A binder for this site on a YbgA family protein from Oceanospirillales has to reconcile two kinds of chemistry. The target's helices expose small and aliphatic residues, which offer nonpolar surface, right beside arginine, lysine, histidine and glutamine side chains, which need water or a polar partner. Everything said here about effects on binding, like the structures themselves, came from a predictive model and not from an experiment.

The target sequence was: MADIYTSYHALLQHHSRQKYRLMAHHYEGYRELGRYLAQAHDQPLDNVVQHYRERFEYHMAFPATRKSHTNVLQHIFGYLKREIDSASKRDILASIEAYRLGQTSLDVPLTLLDRYIQRFGSDYIRQQSYLNPGLHESDTRSHT

The starting design, a minibinder of 63 residues, was: SAAEAEIAELRRLIRFLERYAGELRRKLAASSSPAERRELRHQIGLVQDLIAIFKDMIAEIQQ

Here is the predicted structure of the unmutated complex.
Amino acid sequence: MADIYTSYHALLQHHSRQKYRLMAHHYEGYRELGRYLAQAHDQPLDNVVQHYRERFEYHMAFPATRKSHTNVLQHIFGYLKREIDSASKRDILASIEAYRLGQTSLDVPLTLLDRYIQRFGSDYIRQQSYLNPGLHESDTRSHT
Amino acid sequence: SAAEAEIAELRRLIRFLERYAGELRRKLAASSSPAERRELRHQIGLVQDLIAIFKDMIAEIQQ
Repeated sequence: MADIYTSYHALLQHHSRQKYRLMAHHYEGYRELGRYLAQAHDQPLDNVVQHYRERFEYHMAFPATRKSHTNVLQHIFGYLKREIDSASKRDILASIEAYRLGQTSLDVPLTLLDRYIQRFGSDYIRQQSYLNPGLHESDTRSHT
Repeated sequence: SAAEAEIAELRRLIRFLERYAGELRRKLAASSSPAERRELRHQIGLVQDLIAIFKDMIAEIQQ
């Protein structure tokens, strides 16, 4: 329950990694919690963790959709556009479009993006929970 | 305007976080413990990441 939120700074790290998960579900939650955390470093940790977790769970309860996942995939692709060749860009864009049209499951474009991000992405984008399937497997909404 | 009010709030939050990062930097400068120094550098980086979030939000509003 609070073991991944063992300090204010652990909570900052957790929040940094949740941008695209929150964008898929309810992007205002990323902004809200960011503003909250900015003012929380000197507050009792138990209160900060309780508030953060309650609000995070609230925002994650909004359903992600094929449309919102498509939007997230396009944003993540933006981290690669200057780093990879034209054929690779076309392959990724075709995979995202196939998902948008309902032709494939989310895993298909997600796995392709993750492969390129591991090779060419920054540490920031590599550490996004959205790209780490183990973190997504506890959230069954990641497959829609 | 609502956009101007939101930008002003975000800039206030950035200034607040920059003060906090300054406190962490002063602790780093005073520390001789390698473990403490590593932890403080990590904490400063996390505070800077949050500052970057707000700078990005300001840029998005100004587009």

In the starting model, two binder helices lay across the site. From the first, L13, F16 and L17 gathered around target A38, while R12 and Y20 made hydrogen bonds to target Q39 and H9, respectively. From the second, Q43 and L46 rested on target H9, L50 and F54 covered target G34 and A38, I53 met target Y30, and M57 and E60 reached target R31. Each variant was made from the best design so far, the reference, and compared with it.

The first variant, E9Q in the binder's first helix, was predicted to bind far worse than the starting design. E9 had made no steady contact with the target, yet with glutamine there the model could not place the binder with confidence. The contacts did not explain this. Glutamine keeps roughly the shape of glutamate without its charge, so a longer-range attraction to the target's basic residues may have been lost.

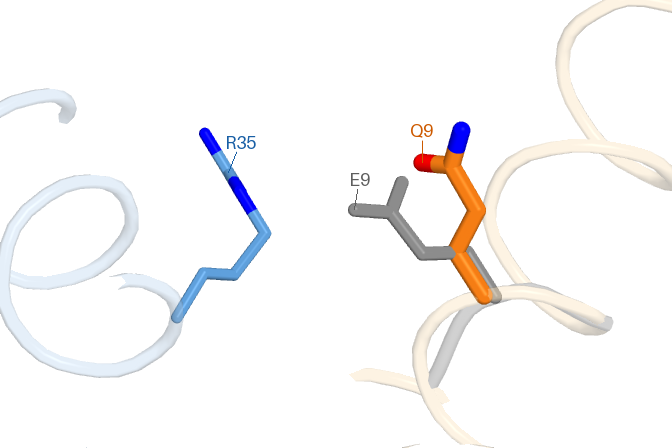
The E9Q variant is laid onto the reference pose near target R35, with the old side chain in gray, the new one in orange and the target residue in blue. Dashes in these pictures mark polar contacts in a single prediction; only those that persist from model to model count as bonds in the text.

M57R, in the second helix, was predicted to stabilize the complex and became the reference. Methionine had lain against target R31, and arginine now put a positive charge close to that same residue, while binder L50 lost its contact with target L37. Neither change accounted for a gain. Arginines can stack against each other, and nearby binder E60 might have eased the repulsion, but that was conjecture.

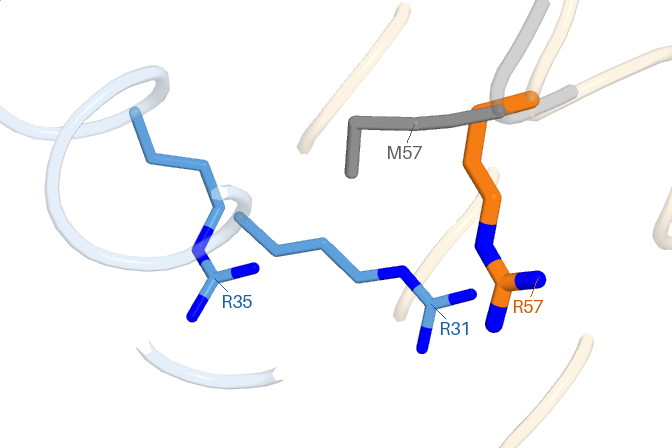
The M57R replacement is shown with target R31 and R35.

With R57 carried forward, R12K in the first helix was predicted to be strongly deleterious. The arginine had made a hydrogen bond to target Q39, and the lysine variant had no reliable binding geometry. Since the positive charge was preserved, the likelier loss was arginine's reach or its flat guanidinium group, which can donate hydrogen bonds in arrangements that lysine cannot copy.

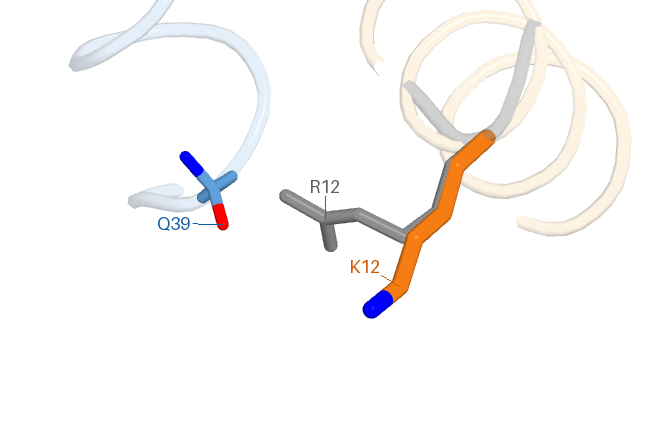
R12K is overlaid on the reference pose beside target Q39.

The second-helix replacement Q43K was predicted to destabilize the complex greatly. Glutamine had rested against target H9, and with lysine the binder's position became uncertain. A neutral amide is cheaper to shield from water than a charged amine, which may have made it the better neighbor for the histidine ring.

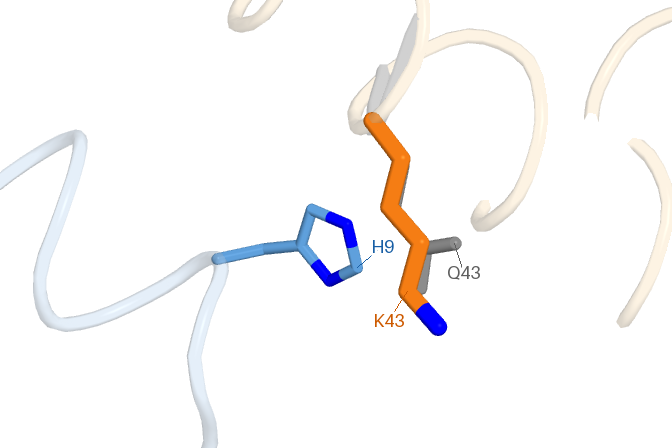
Q43K is superimposed on the reference pose with target H9.

The variant carrying L50A, also in the second helix, was predicted to bind far worse. In the reference, L50 sat against target A38, whereas the alanine variant yielded no convincing complex. A target alanine offers only a methyl group, so the binder must supply most of the bulk that closes the space between the helices. Trimming the leucine probably left a gap.

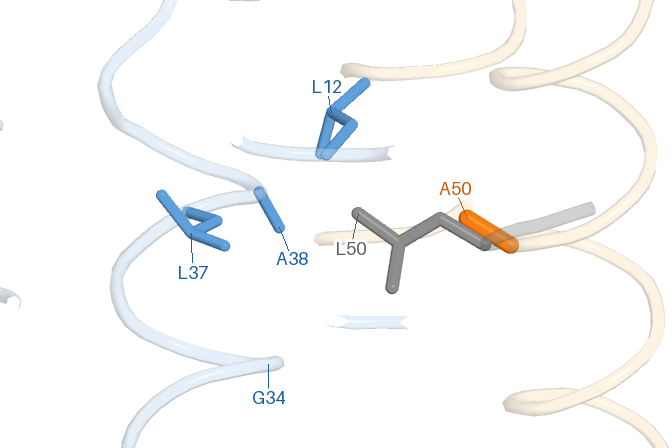
L50A is laid onto the reference pose among target L12, G34, L37 and A38.

In the first helix, L13E was predicted to be highly deleterious. Leucine had nestled against target R35, A38 and Q39, and no dependable arrangement emerged with glutamate. A salt bridge to target R35 might have looked plausible, but the leucine was presumably using the nonpolar parts of these residues, where a carboxylate would pay heavily for shedding its water.

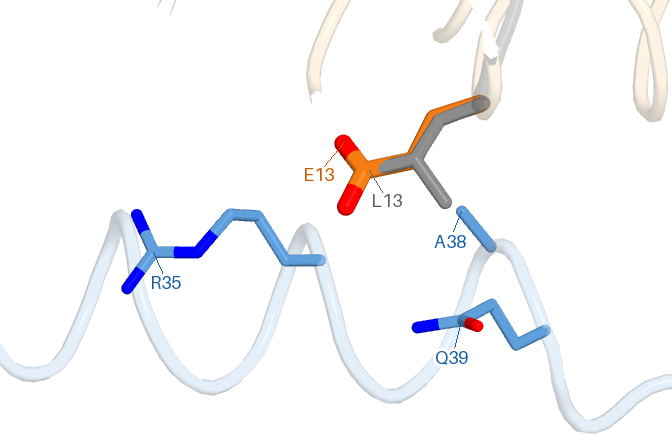
L13E appears on the reference pose with target R35, A38 and Q39.

F54D, in the second helix, was predicted to destabilize the complex severely. The phenyl ring had covered target G34, R35 and A38, and without it the model settled on no clear binding mode. Glycine leaves a helix backbone exposed, making a shallow surface well suited to a broad ring. Aspartate likely both uncovered that surface and brought an unwelcome charge to it.

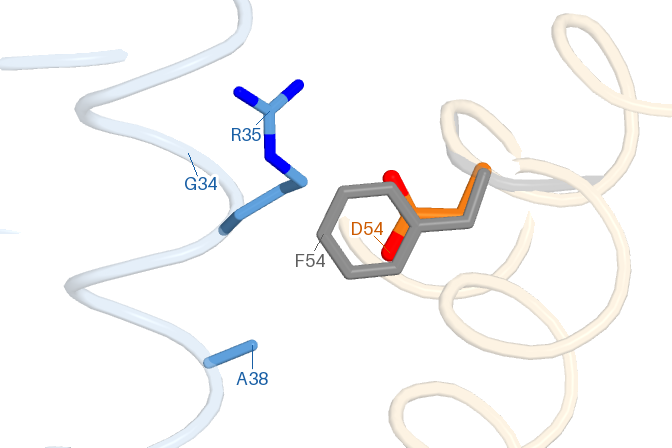
F54D is overlaid on the reference pose facing target G34, R35 and A38.

The next variant, L50F, was predicted to bind much worse than the reference. Leucine's contact with target A38 gave way to a complex too uncertain to interpret. Phenylalanine is amply hydrophobic, but it is larger and more rigid. Together with the alanine result, this suggested that position 50 depended on a fit of size and shape as well as on nonpolar character.

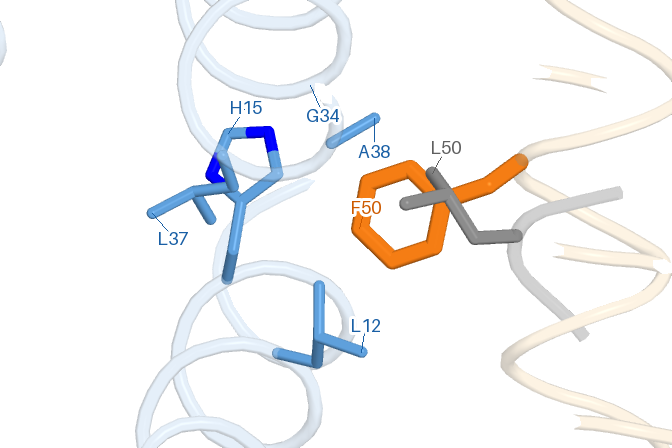
L50F is shown with target L12, H15, G34, L37 and A38.

H42W and R57E, made together in the second helix, were predicted to be strongly deleterious. H42 had only grazed target Q13, and R57 had stood near target R31, but the new side chains could not be placed reliably. Glutamate opposite an arginine looked attractive on charge alone, while tryptophan added considerable bulk at the edge of the interface. Either replacement, or both, could have been responsible.

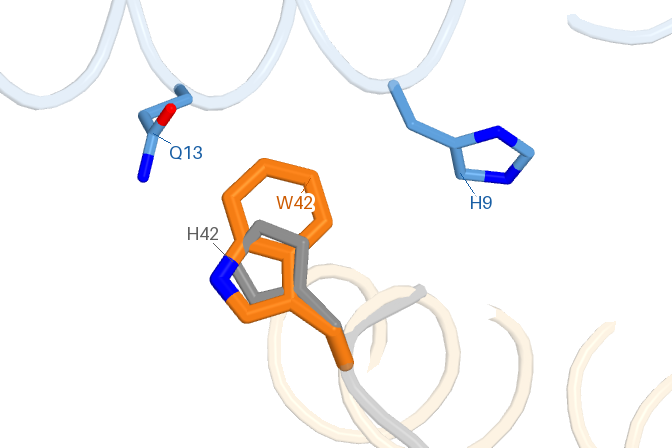
H42W, from the double variant, is laid onto the reference pose near target H9 and Q13.

Back in the first helix, E9Y was predicted to destabilize the complex greatly. In this reference E9 just brushed target R35, and the tyrosine variant had no trustworthy placement. Glutamine and tyrosine differ widely in shape but both remove the negative charge, which supported an electrostatic role for E9 without establishing one.

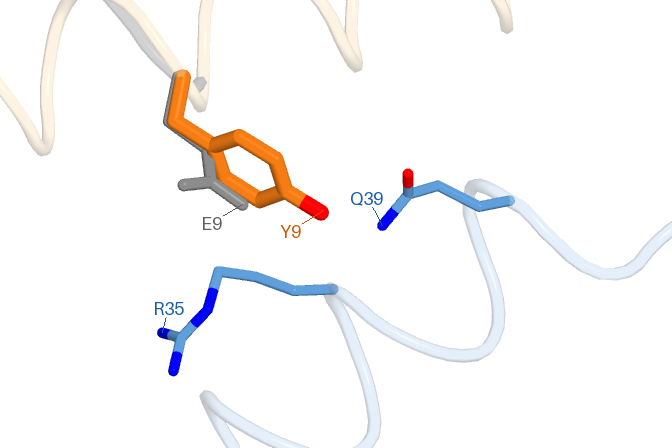
E9Y is superimposed on the reference pose beside target R35 and Q39.

With R57Q alone, the design was predicted to bind far worse. Glutamine removed the positive charge next to target R31, yet the binder no longer docked in a well-defined way. Simple charge counting was therefore a poor guide here. Methionine and arginine may both have offered target R31 a better surface to lie against than glutamine did, though the contacts left the matter open.

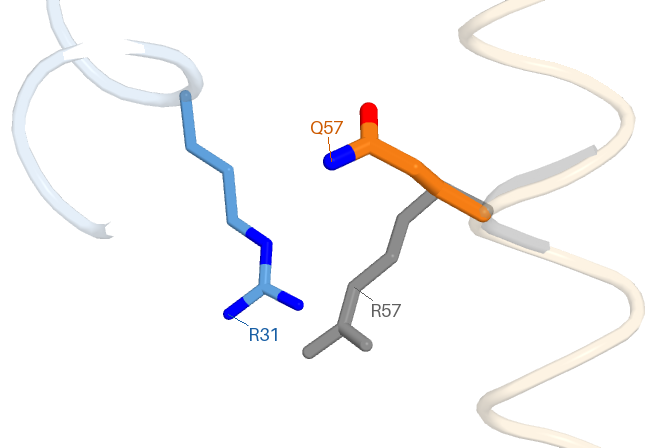
R57Q appears on the reference pose opposite target R31.

L17R, in the first helix, was predicted to be severely deleterious, leaving the M57R design as the reference. Leucine had touched target A38, and the arginine variant gave no credible geometry. The probable difficulty was fitting a long, charged side chain into the nonpolar cluster around that alanine, whose methyl group offers a guanidinium no hydrogen bond.

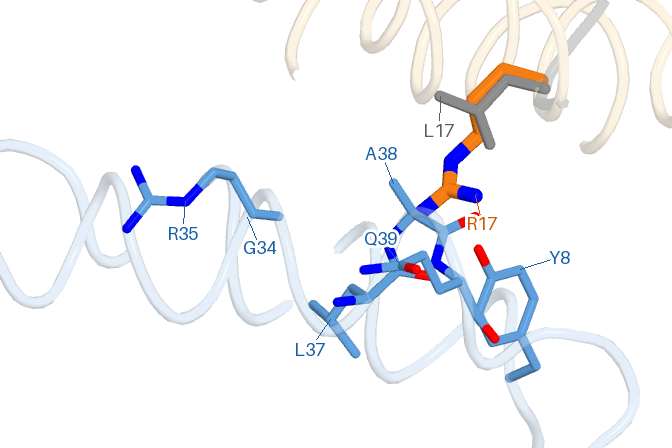
L17R is overlaid on the reference pose with target Y8, G34, R35, L37, A38 and Q39.

At the neighboring position, F16I was predicted to bind better and was carried forward with R57 as the new reference. Phenylalanine had contacted target A38, Q39 and H41, while isoleucine kept only the contact with Q39. The contacts alone thus offered no reason for the gain. Perhaps the smaller, still hydrophobic side chain let the rest of the helix seat more comfortably.

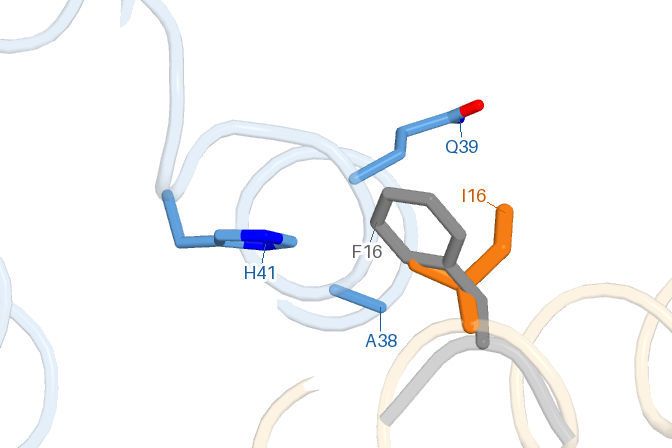
The F16I replacement is shown with target A38, Q39 and H41.

The second-helix pair Q43D and L46Y was predicted to destabilize the complex greatly. Both original residues had leaned on target H9, with L46 also reaching target L12 and Q13, and the variant's position on the target was left unresolved. Aspartate shortened one side chain and charged it, while tyrosine may have crowded the space that leucine had filled. Their effects could not be separated.

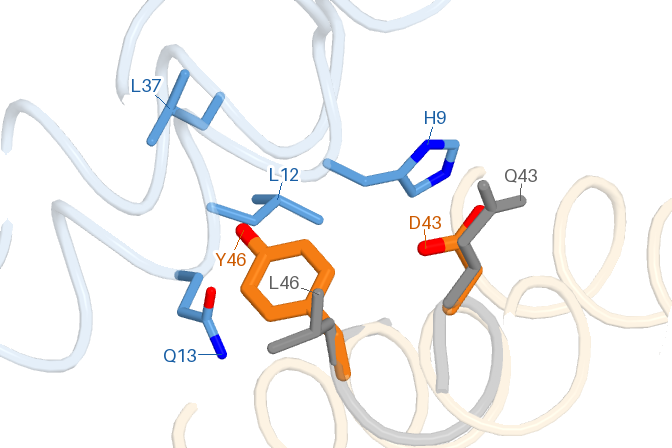
Q43D and L46Y are laid onto the reference pose among target H9, L12, Q13 and L37.

The variant with L13M in the first helix was predicted to bind worse, though the drop was smaller than the earlier ones. Methionine still met target A38 and Q39 but lost leucine's contact with target R35, and binder I16 came away from target Q39. Staying nonpolar apparently preserved the binding mode, as glutamate had not, but the flexible, unbranched chain seemed to fill the space less well than leucine.

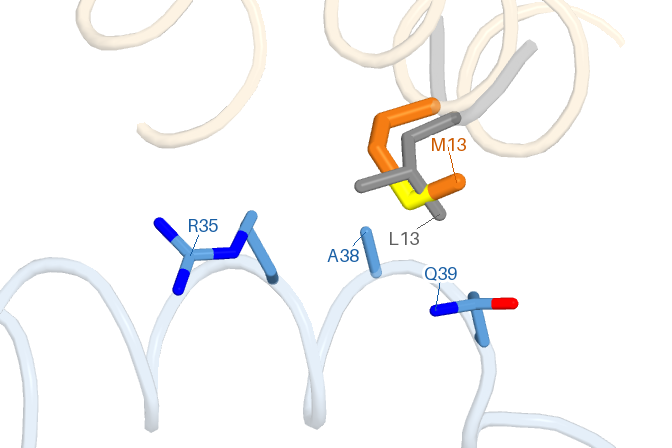
L13M is shown against target R35, A38 and Q39.

D49I and I53D, introduced together in the second helix, were predicted to be beneficial, and both were kept. D49 had had no steady partner, whereas I49 lay against target S16 and Y124. I53 had simply rested on target Y30; D53 retained that contact, added a hydrogen bond to the tyrosine and formed a salt bridge with target K19. The exchange left the binder's composition unchanged and appeared to move each kind of side chain to a place where it was useful. Neither replacement was tried alone, so the credit belonged to the pair.

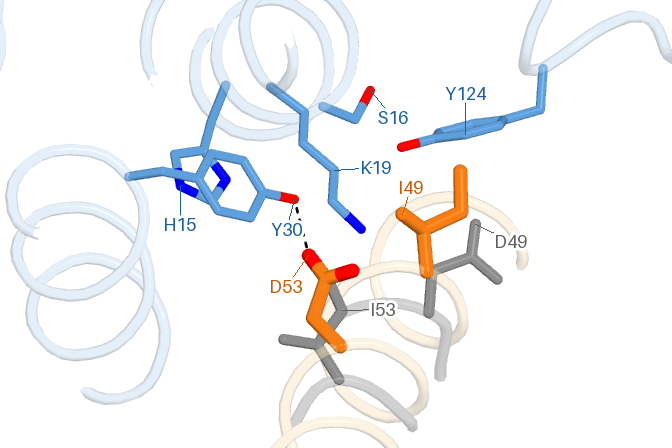
D49I and I53D are shown with target H15, S16, K19, Y30 and Y124.

That variant was the best design overall, combining F16I, D49I, I53D and M57R. It was predicted to bind far better than the starting design, and its interface was modelled with confidence.

Its sequence was: SAAEAEIAELRRLIRILERYAGELRRKLAASSSPAERRELRHQIGLVQILIADFKDRIAEIQQ

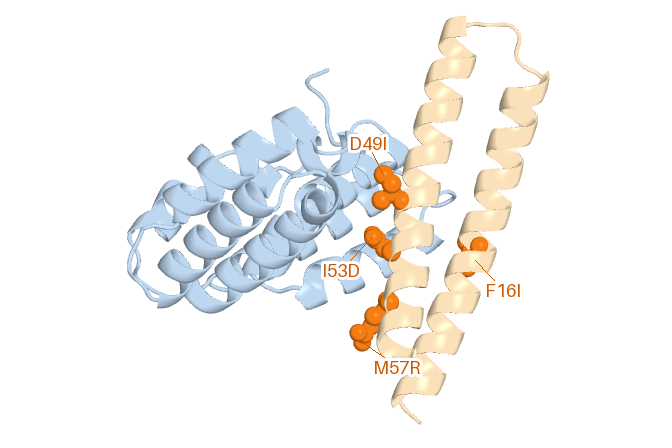
The whole final complex is shown with the target in pale blue, the binder in pale orange and the side chains that differ from the start as orange spheres.

What the predictions favored against this target was a closely fitted nonpolar center over target G34 and A38, supplied by binder L13, L17, L50 and F54. Leucine was preferred to methionine at position 13, and to both alanine and phenylalanine at position 50. Beside this center, isoleucine served better than phenylalanine at position 16. Binder Y20, Q43 and L46 enclosed target H9, with glutamine preferred to lysine at 43, although Y20 was never varied and L46 never alone.

Around the edge, the predictions favored binder R12 for its likely role in hydrogen bonding to target Q39, and the combination of a nonpolar I49 facing target S16 and Y124 with an acidic D53 facing target K19 and Y30. They also favored glutamate at binder position 9, and arginine at 57 alongside the salt bridge from binder E60 to target R31, for reasons the contacts did not reveal. On this computed evidence, the things to avoid were putting charge into the nonpolar center, altering the size of the side chain at position 50, and assuming that a conservative replacement, or one with little direct contact, would be harmless.